# Shaping a nanobody against a DUF86 protein

Our target was a DUF86 domain-containing protein from the TACK group of archaea. The site lay mainly along two helical stretches, one near each end of the chain.

Target sequence: MGLRDIDKEYVGKLIADINSTITEILSYTSSKPFEELSSVERYAVRYLLVTLAEALMALAIHLAKRVYNRAPETPIHALTILRDAGLLTIDECDELIKLLRLRNLLVHRYWVIDDEKIYNSIKRGFKAVYSFIEGLERLLGNV

Starting nanobody: DVQLQASGGGSVQAGGSLRLSCVASQNLSSFLYFGWYRQVPGSQRERVALIDPEGTDYAGSVEGRFTISRDNAKNSIYLQMNNLKPEDSAVYYCRAVARNSYWGQGTQVTVSS

Modelled complex:
């Protein structure tokens, strides 16, 4: 079966984009407190979070299909496939699901967005994302 | 071209301390995060410690004994290793991540009983 063929170039580009996107988010949130962020900067952070989540969704779907031979119905379902396969811990999966739910909120229910709550969540960091990418890199390096 | 130079390894008795250093060829602000990793022959490299703008994270086996830190003026990342155990013996690598990932050459730590 040829479905185990990971597109290493595609995955590599997504990883690089994830790293760059987090760098840019942190450039806004680590340099000043929330009350000093302009409305333009708050919108930039929203967009960057959507971009980050979409790259993570693409990776999760790709892995579920190409490595674990499963057709996920949703990006969140793809993450649960990765958890059940042992690529993500329960805690890491929960953190990534929270990010995907935030993306859905940012896209579909923008009128309920609390930018301060988003900022505070960002201050807790992106450790689950780093761990996911590291796990994926180990998987690719075993070729 | 990013270069990472790791140093500070050596031999020490159990219970002793070592401080590893990693000097980067660029300002540390150019990177998203830094880490220390270790590898025993025949095993995969494991993350020991991580530092980013929001804080630090440690493997459970070293928490409370190891401390990662940075000095922007010296372009350096450190790993202070206290209360060393024989199971801490490994080659230790520093890592810097931006769009790409960069690795130091490694420094051997050997802990005797």

Every structure and binding effect here was computed, not measured. Numbering runs sequentially along each chain, without an antibody scheme, and residues are the nanobody's unless marked as the target's. Each design was built on, and compared with, the best so far, called the reference.

## 1. Tyr33→Thr

We began in CDR1, where Tyr33 rested against target Tyr130. Consider Tyr33→Thr, which was predicted to weaken binding severely. No reliable complex emerged; threonine was perhaps too small to replace the ring.

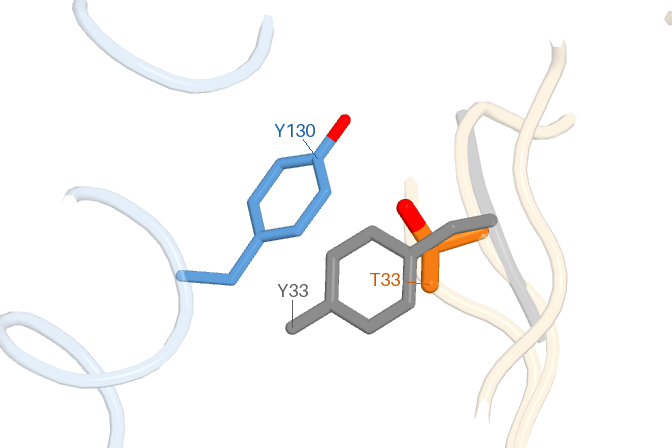
Tyr33→Thr overlaid on the earlier pose near target Tyr130, with the old side chain gray, the new orange and the target's residues blue. Each close-up shows one of several predicted models, with close polar atoms joined by dashes; some don't hold up in repeat predictions, and the text doesn't count them.

## 2. Leu50→Met

In CDR2, Leu50 also touched target Tyr130. The Leu50→Met variant was predicted to bind better than the reference, and replaced it. Methionine kept that contact, while Tyr33 and Tyr37 gained hydrogen bonds to target Glu134 and Arg47 lost one to target Ser131. The benefit may have been indirect.

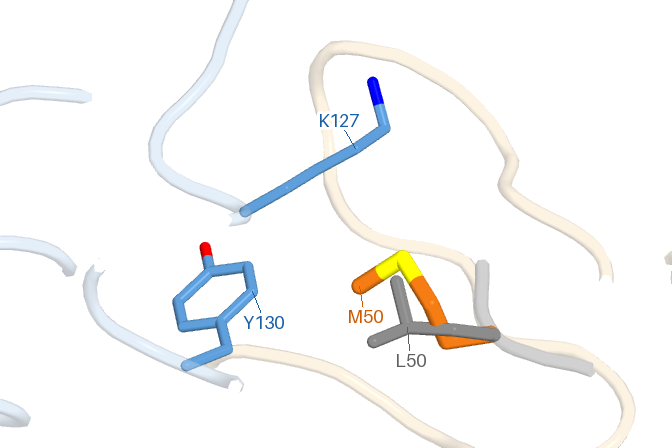
Leu50→Met beside target Lys127 and Tyr130.

## 3. Glu54→Gly/Asp57→Glu

Further along CDR2, Glu54 lay against target Leu26 and formed a salt bridge with target Lys123, while Asp57 touched target Lys127. Modelled binding trailed the reference badly. Glu57 kept its partner, but Gly54 only grazed the surface, and Asp52 and Pro53 lost contacts. Glycine's flexibility may have loosened the loop.

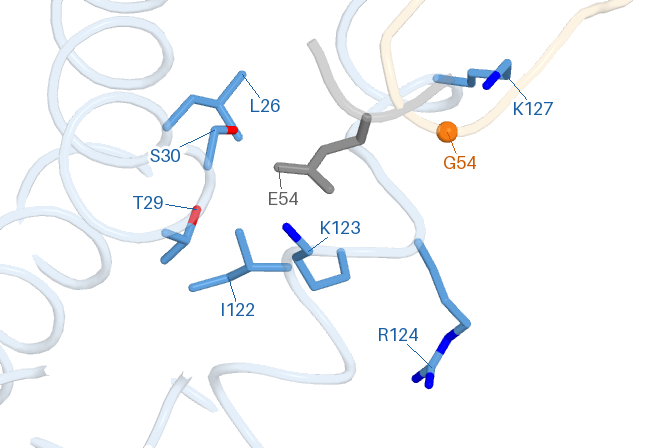
Glu54→Gly near target Leu26, Lys123 and Lys127.

## 4. Tyr33→Arg

By now, Tyr33 both touched target Tyr130 and hydrogen-bonded to target Glu134. Tyr33→Arg greatly impaired predicted binding. Arginine reached the target tyrosine but did not pair with the glutamate, and neighbouring Leu32 lost its contact with target Tyr130. Opposite charge apparently could not replace fit.

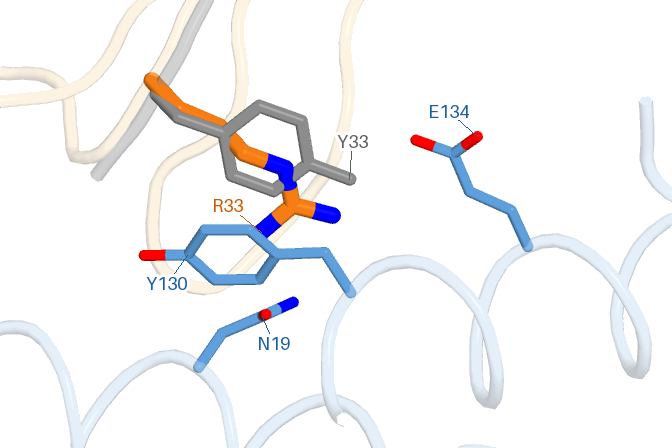
Tyr33→Arg among target Asn19, Tyr130 and Glu134.

## 5. Tyr33→Phe/Asp57→Thr

Tyr33 spanned target Tyr130 and Glu134, and Asp57 met target Lys127. Take Tyr33→Phe/Asp57→Thr, which sharply worsened computed binding and left the nanobody's placement uncertain. Phenylalanine lacks the hydrogen-bonding hydroxyl, a plausible cause, though Thr57 could have contributed.

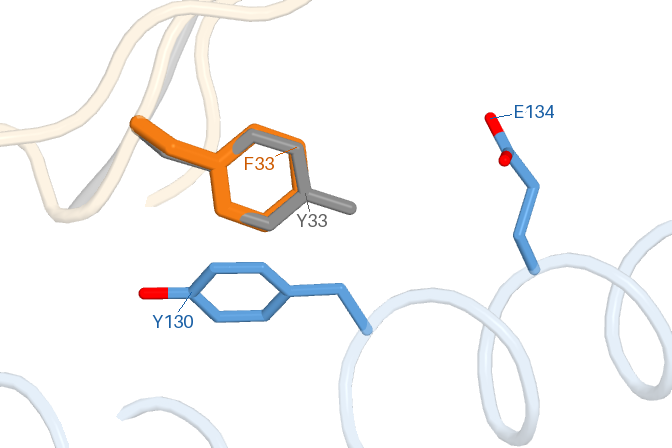
Tyr33→Phe beside target Tyr130 and Glu134.

## 6. Glu54→Met/Arg95→Lys

Glu54 touched target Leu26 and paired with target Lys123; in CDR3, Arg95 bridged target Glu134 and Glu137. This variant was predicted to associate more readily, and became the reference. Lys95 kept both salt bridges, while Met54 lay across target Leu26, Ser30 and Lys123. Nonpolar packing may have outweighed the lost charge pair, although neither substitution was tested alone.

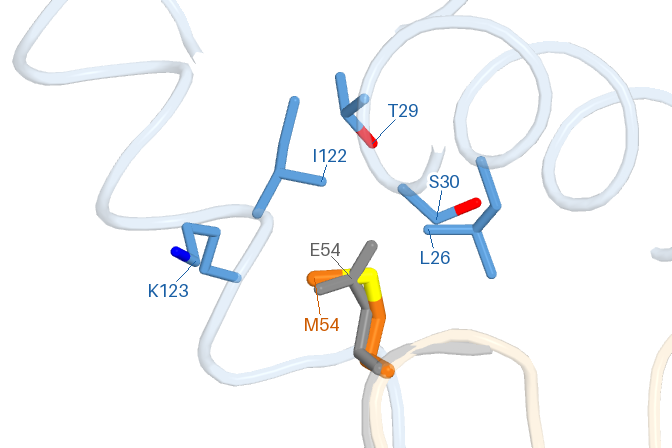
Glu54→Met near target Leu26, Ser30 and Lys123.

## 7. Tyr33→Ile/Ser101→Gly

Tyr33, seated on target Tyr130, hydrogen-bonded to target Glu134, as Ser101 in CDR3 did to target Glu137. Predicted binding fell far behind the reference, with no dependable structure to inspect. Neither new residue could supply those side-chain bonds, so either might have been responsible.

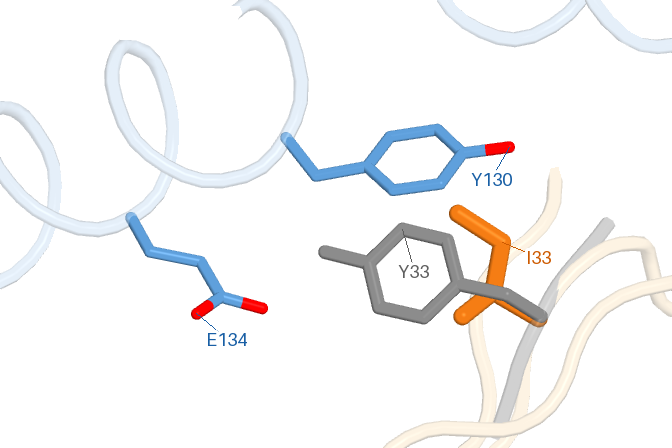
Tyr33→Ile overlaid on the earlier pose, with target Tyr130 and Glu134.

## 8. Leu32→Arg

Leu32 in CDR1 nestled among target Asn19, Ile22, Thr23 and Tyr130, touching both helices. Leu32→Arg was expected to damage binding heavily. The nanobody could not be placed with confidence, perhaps because this partly nonpolar niche could not accommodate a long, charged side chain.

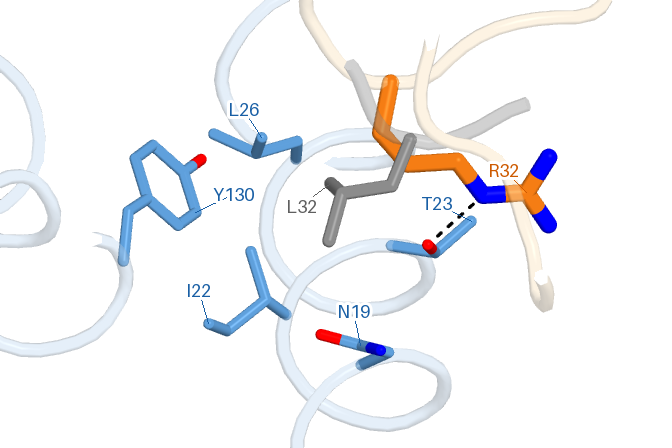
Leu32→Arg among target Asn19, Ile22, Thr23 and Tyr130.

## 9. Asp57→Tyr/Ala98→Ser

Asp57 touched target Lys127, and the backbone of Ala98 hydrogen-bonded to target Asn19. Consider Asp57→Tyr/Ala98→Ser, which left predicted binding about the same and was not carried forward. Both contacts survived, plausibly because a ring can lie along lysine and a backbone bond needs no particular side chain.

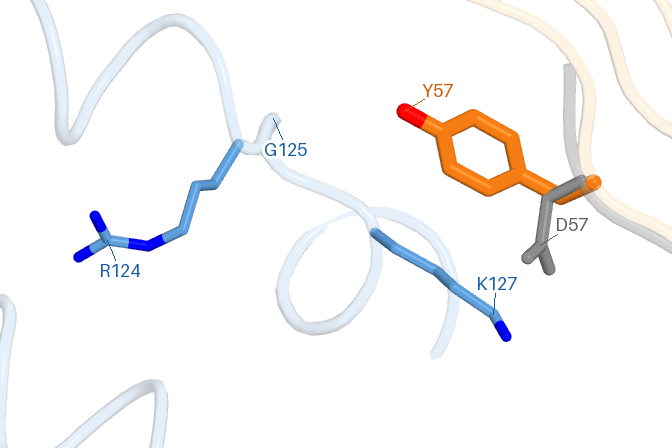
Asp57→Tyr near target Arg124, Gly125 and Lys127.

## 10. Tyr33→Arg/Asp57→Glu

Tyr33 engaged target Tyr130 and Glu134, with Asp57 against target Lys127. The variant was modelled as associating far less readily than the reference. As in design 4, the bond to target Glu134 vanished and Leu32 slipped off target Tyr130. Arginine alone could therefore explain the decline.

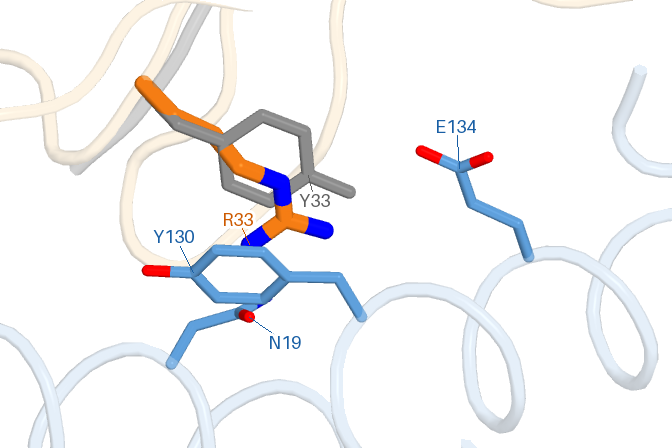
Tyr33→Arg with target Asn19, Tyr130 and Glu134.

## 11. Leu32→Met/Pro53→Trp

Leu32 occupied its niche between the target helices, and Pro53 leaned on target Leu26. Computed binding lagged far behind the reference. Met32 no longer touched target Thr23, and Trp53 met target Ser30 instead of Leu26. Both replacements were hydrophobic, suggesting that shape mattered at one position or both.

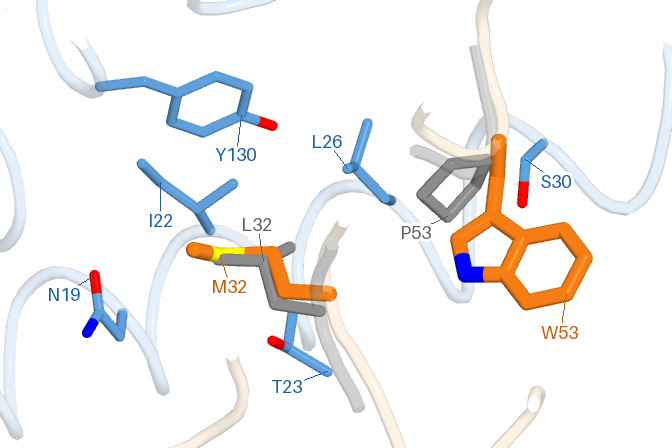
Leu32→Met/Pro53→Trp near target Thr23, Leu26, Ser30 and Tyr130.

## 12. Asp52→Glu

Asp52 sat against target Tyr130 and hydrogen-bonded to it. Asp52→Glu impaired predicted binding. Glutamate merely brushed target Gly125, Phe126 and Tyr130, and Met54 lost touch with target Leu26. With charge unchanged, the extra carbon probably displaced the carboxylate from its bonding position.

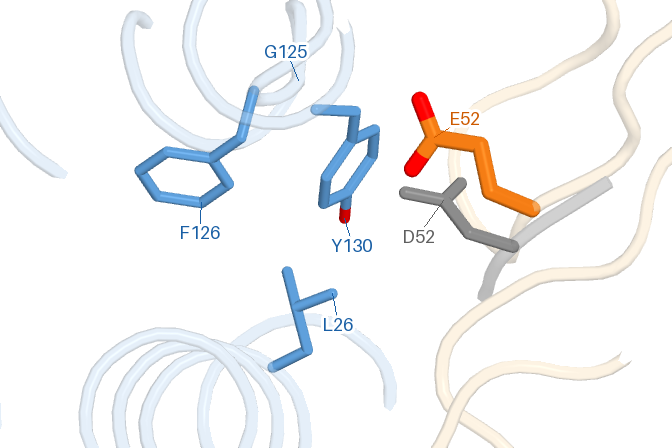
Asp52→Glu beside target Gly125, Phe126 and Tyr130.

## 13. Met50→Leu/Met54→Leu

Met50 touched target Lys127 and Tyr130, while Met54 covered target Leu26, Ser30 and Lys123. Now take Met50→Leu/Met54→Leu, which improved predicted binding and became the reference. Leu54 kept the same partners; Leu50 kept only target Tyr130. Since leucine had earlier been the poorer option at 50, the less flexible Leu54 may have supplied the gain, but the contacts did not settle this.

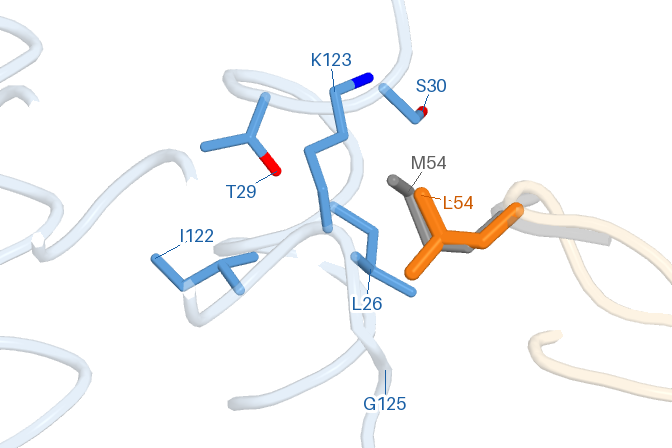
Met54→Leu near target Leu26, Ser30 and Lys123.

## 14. Tyr33→Leu

Tyr33 still joined target Tyr130 and Glu134. The Tyr33→Leu variant was expected to bind less readily than the reference. Leucine retained the packing without the hydrogen bond, while Leu32 lost target Tyr130 and Lys95 lost its salt bridge to target Glu134. Nonpolar bulk seemingly did only part of tyrosine's job.

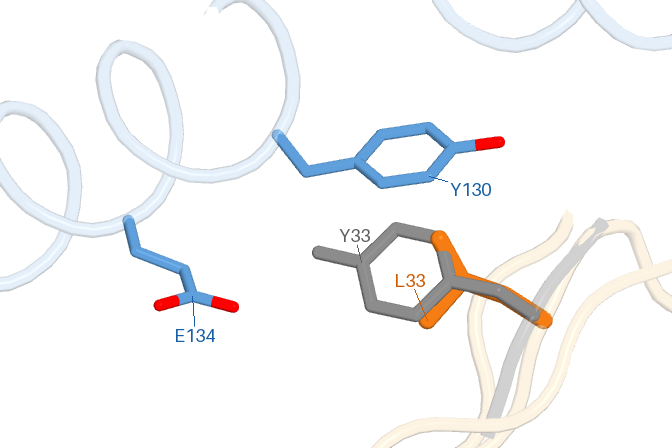
Tyr33→Leu beside target Tyr130 and Glu134.

## 15. Leu32→Asn/Leu54→Asp

Leu32 reached from target Asn19, Ile22 and Thr23 across to target Tyr130; Leu54 covered target Leu26, Ser30 and Lys123. Predicted binding fell far short of the reference. Asn32 hydrogen-bonded to the backbone of target Asn19, and Asp54 gained a hydrogen bond to target Ser30 and a salt bridge to target Lys123. These probably could not repay the cost of shedding water and losing the packing against target Tyr130 and Leu26.

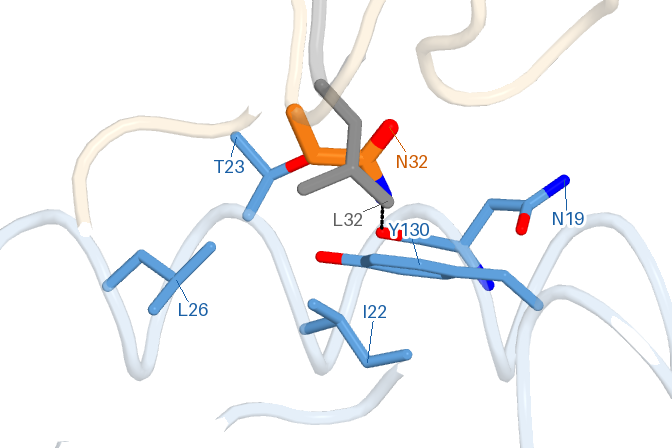
Leu32→Asn among target Asn19, Ile22, Thr23 and Tyr130.

## 16. Leu50→Trp/Leu54→His

Leu50 rested on target Tyr130, and Leu54 on the patch around target Leu26. Leu50→Trp/Leu54→His weakened modelled binding. Both rings reached more of the surface, Trp50 hydrogen-bonding to target Glu134 and His54 to target Thr29. However, Arg47 lost its salt bridge to target Glu134, so added bulk may have disturbed an existing interaction.

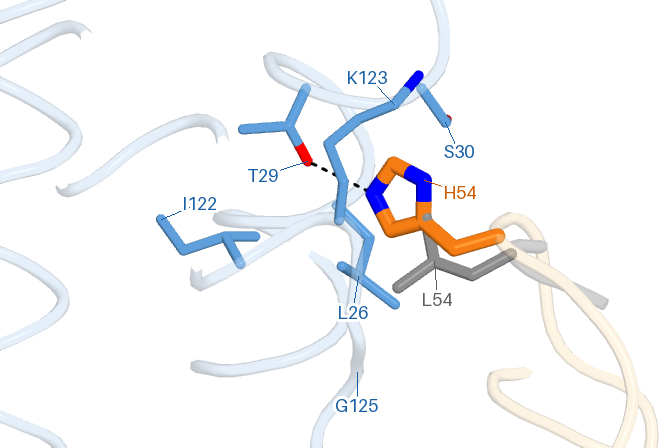
Leu54→His near target Leu26, Thr29 and Lys123.

## What this target wanted

The best was design 13, predicted to bind far better than the starting nanobody. With position 50 restored, its net change was Glu54→Leu/Arg95→Lys.

Final sequence: DVQLQASGGGSVQAGGSLRLSCVASQNLSSFLYFGWYRQVPGSQRERVALIDPLGTDYAGSVEGRFTISRDNAKNSIYLQMNNLKPEDSAVYYCKAVARNSYWGQGTQVTVSS

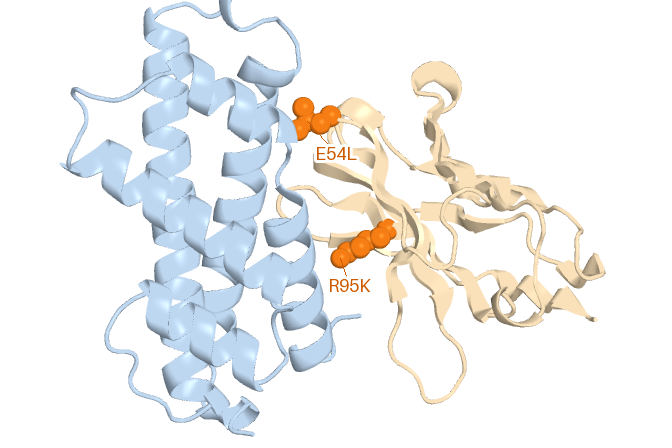
The final complex, with the target pale blue, the nanobody pale orange and the side chains of Glu54→Leu/Arg95→Lys as orange spheres.

The predictions favored a close fit around target Tyr130: leucine at 32 between the helices, tyrosine at 33 offering both ring and hydroxyl, a short aspartate at 52, and leucine or methionine at 50. Near target Leu26, they favored keeping Pro53 and placing a medium-sized nonpolar residue at 54, although that evidence came from paired substitutions.

Target Glu134 and Glu137 were met by positive charges from Arg47 and Lys95, and by hydrogen bonds from Tyr33, Tyr37 and Ser101. Positions 57 and 98 looked more forgiving, accepting tyrosine and serine together.

The predictions argued against replacing Leu32 or Tyr33, lengthening Asp52, or trading snug nonpolar contacts for polar or bulkier groups, even when these added hydrogen bonds.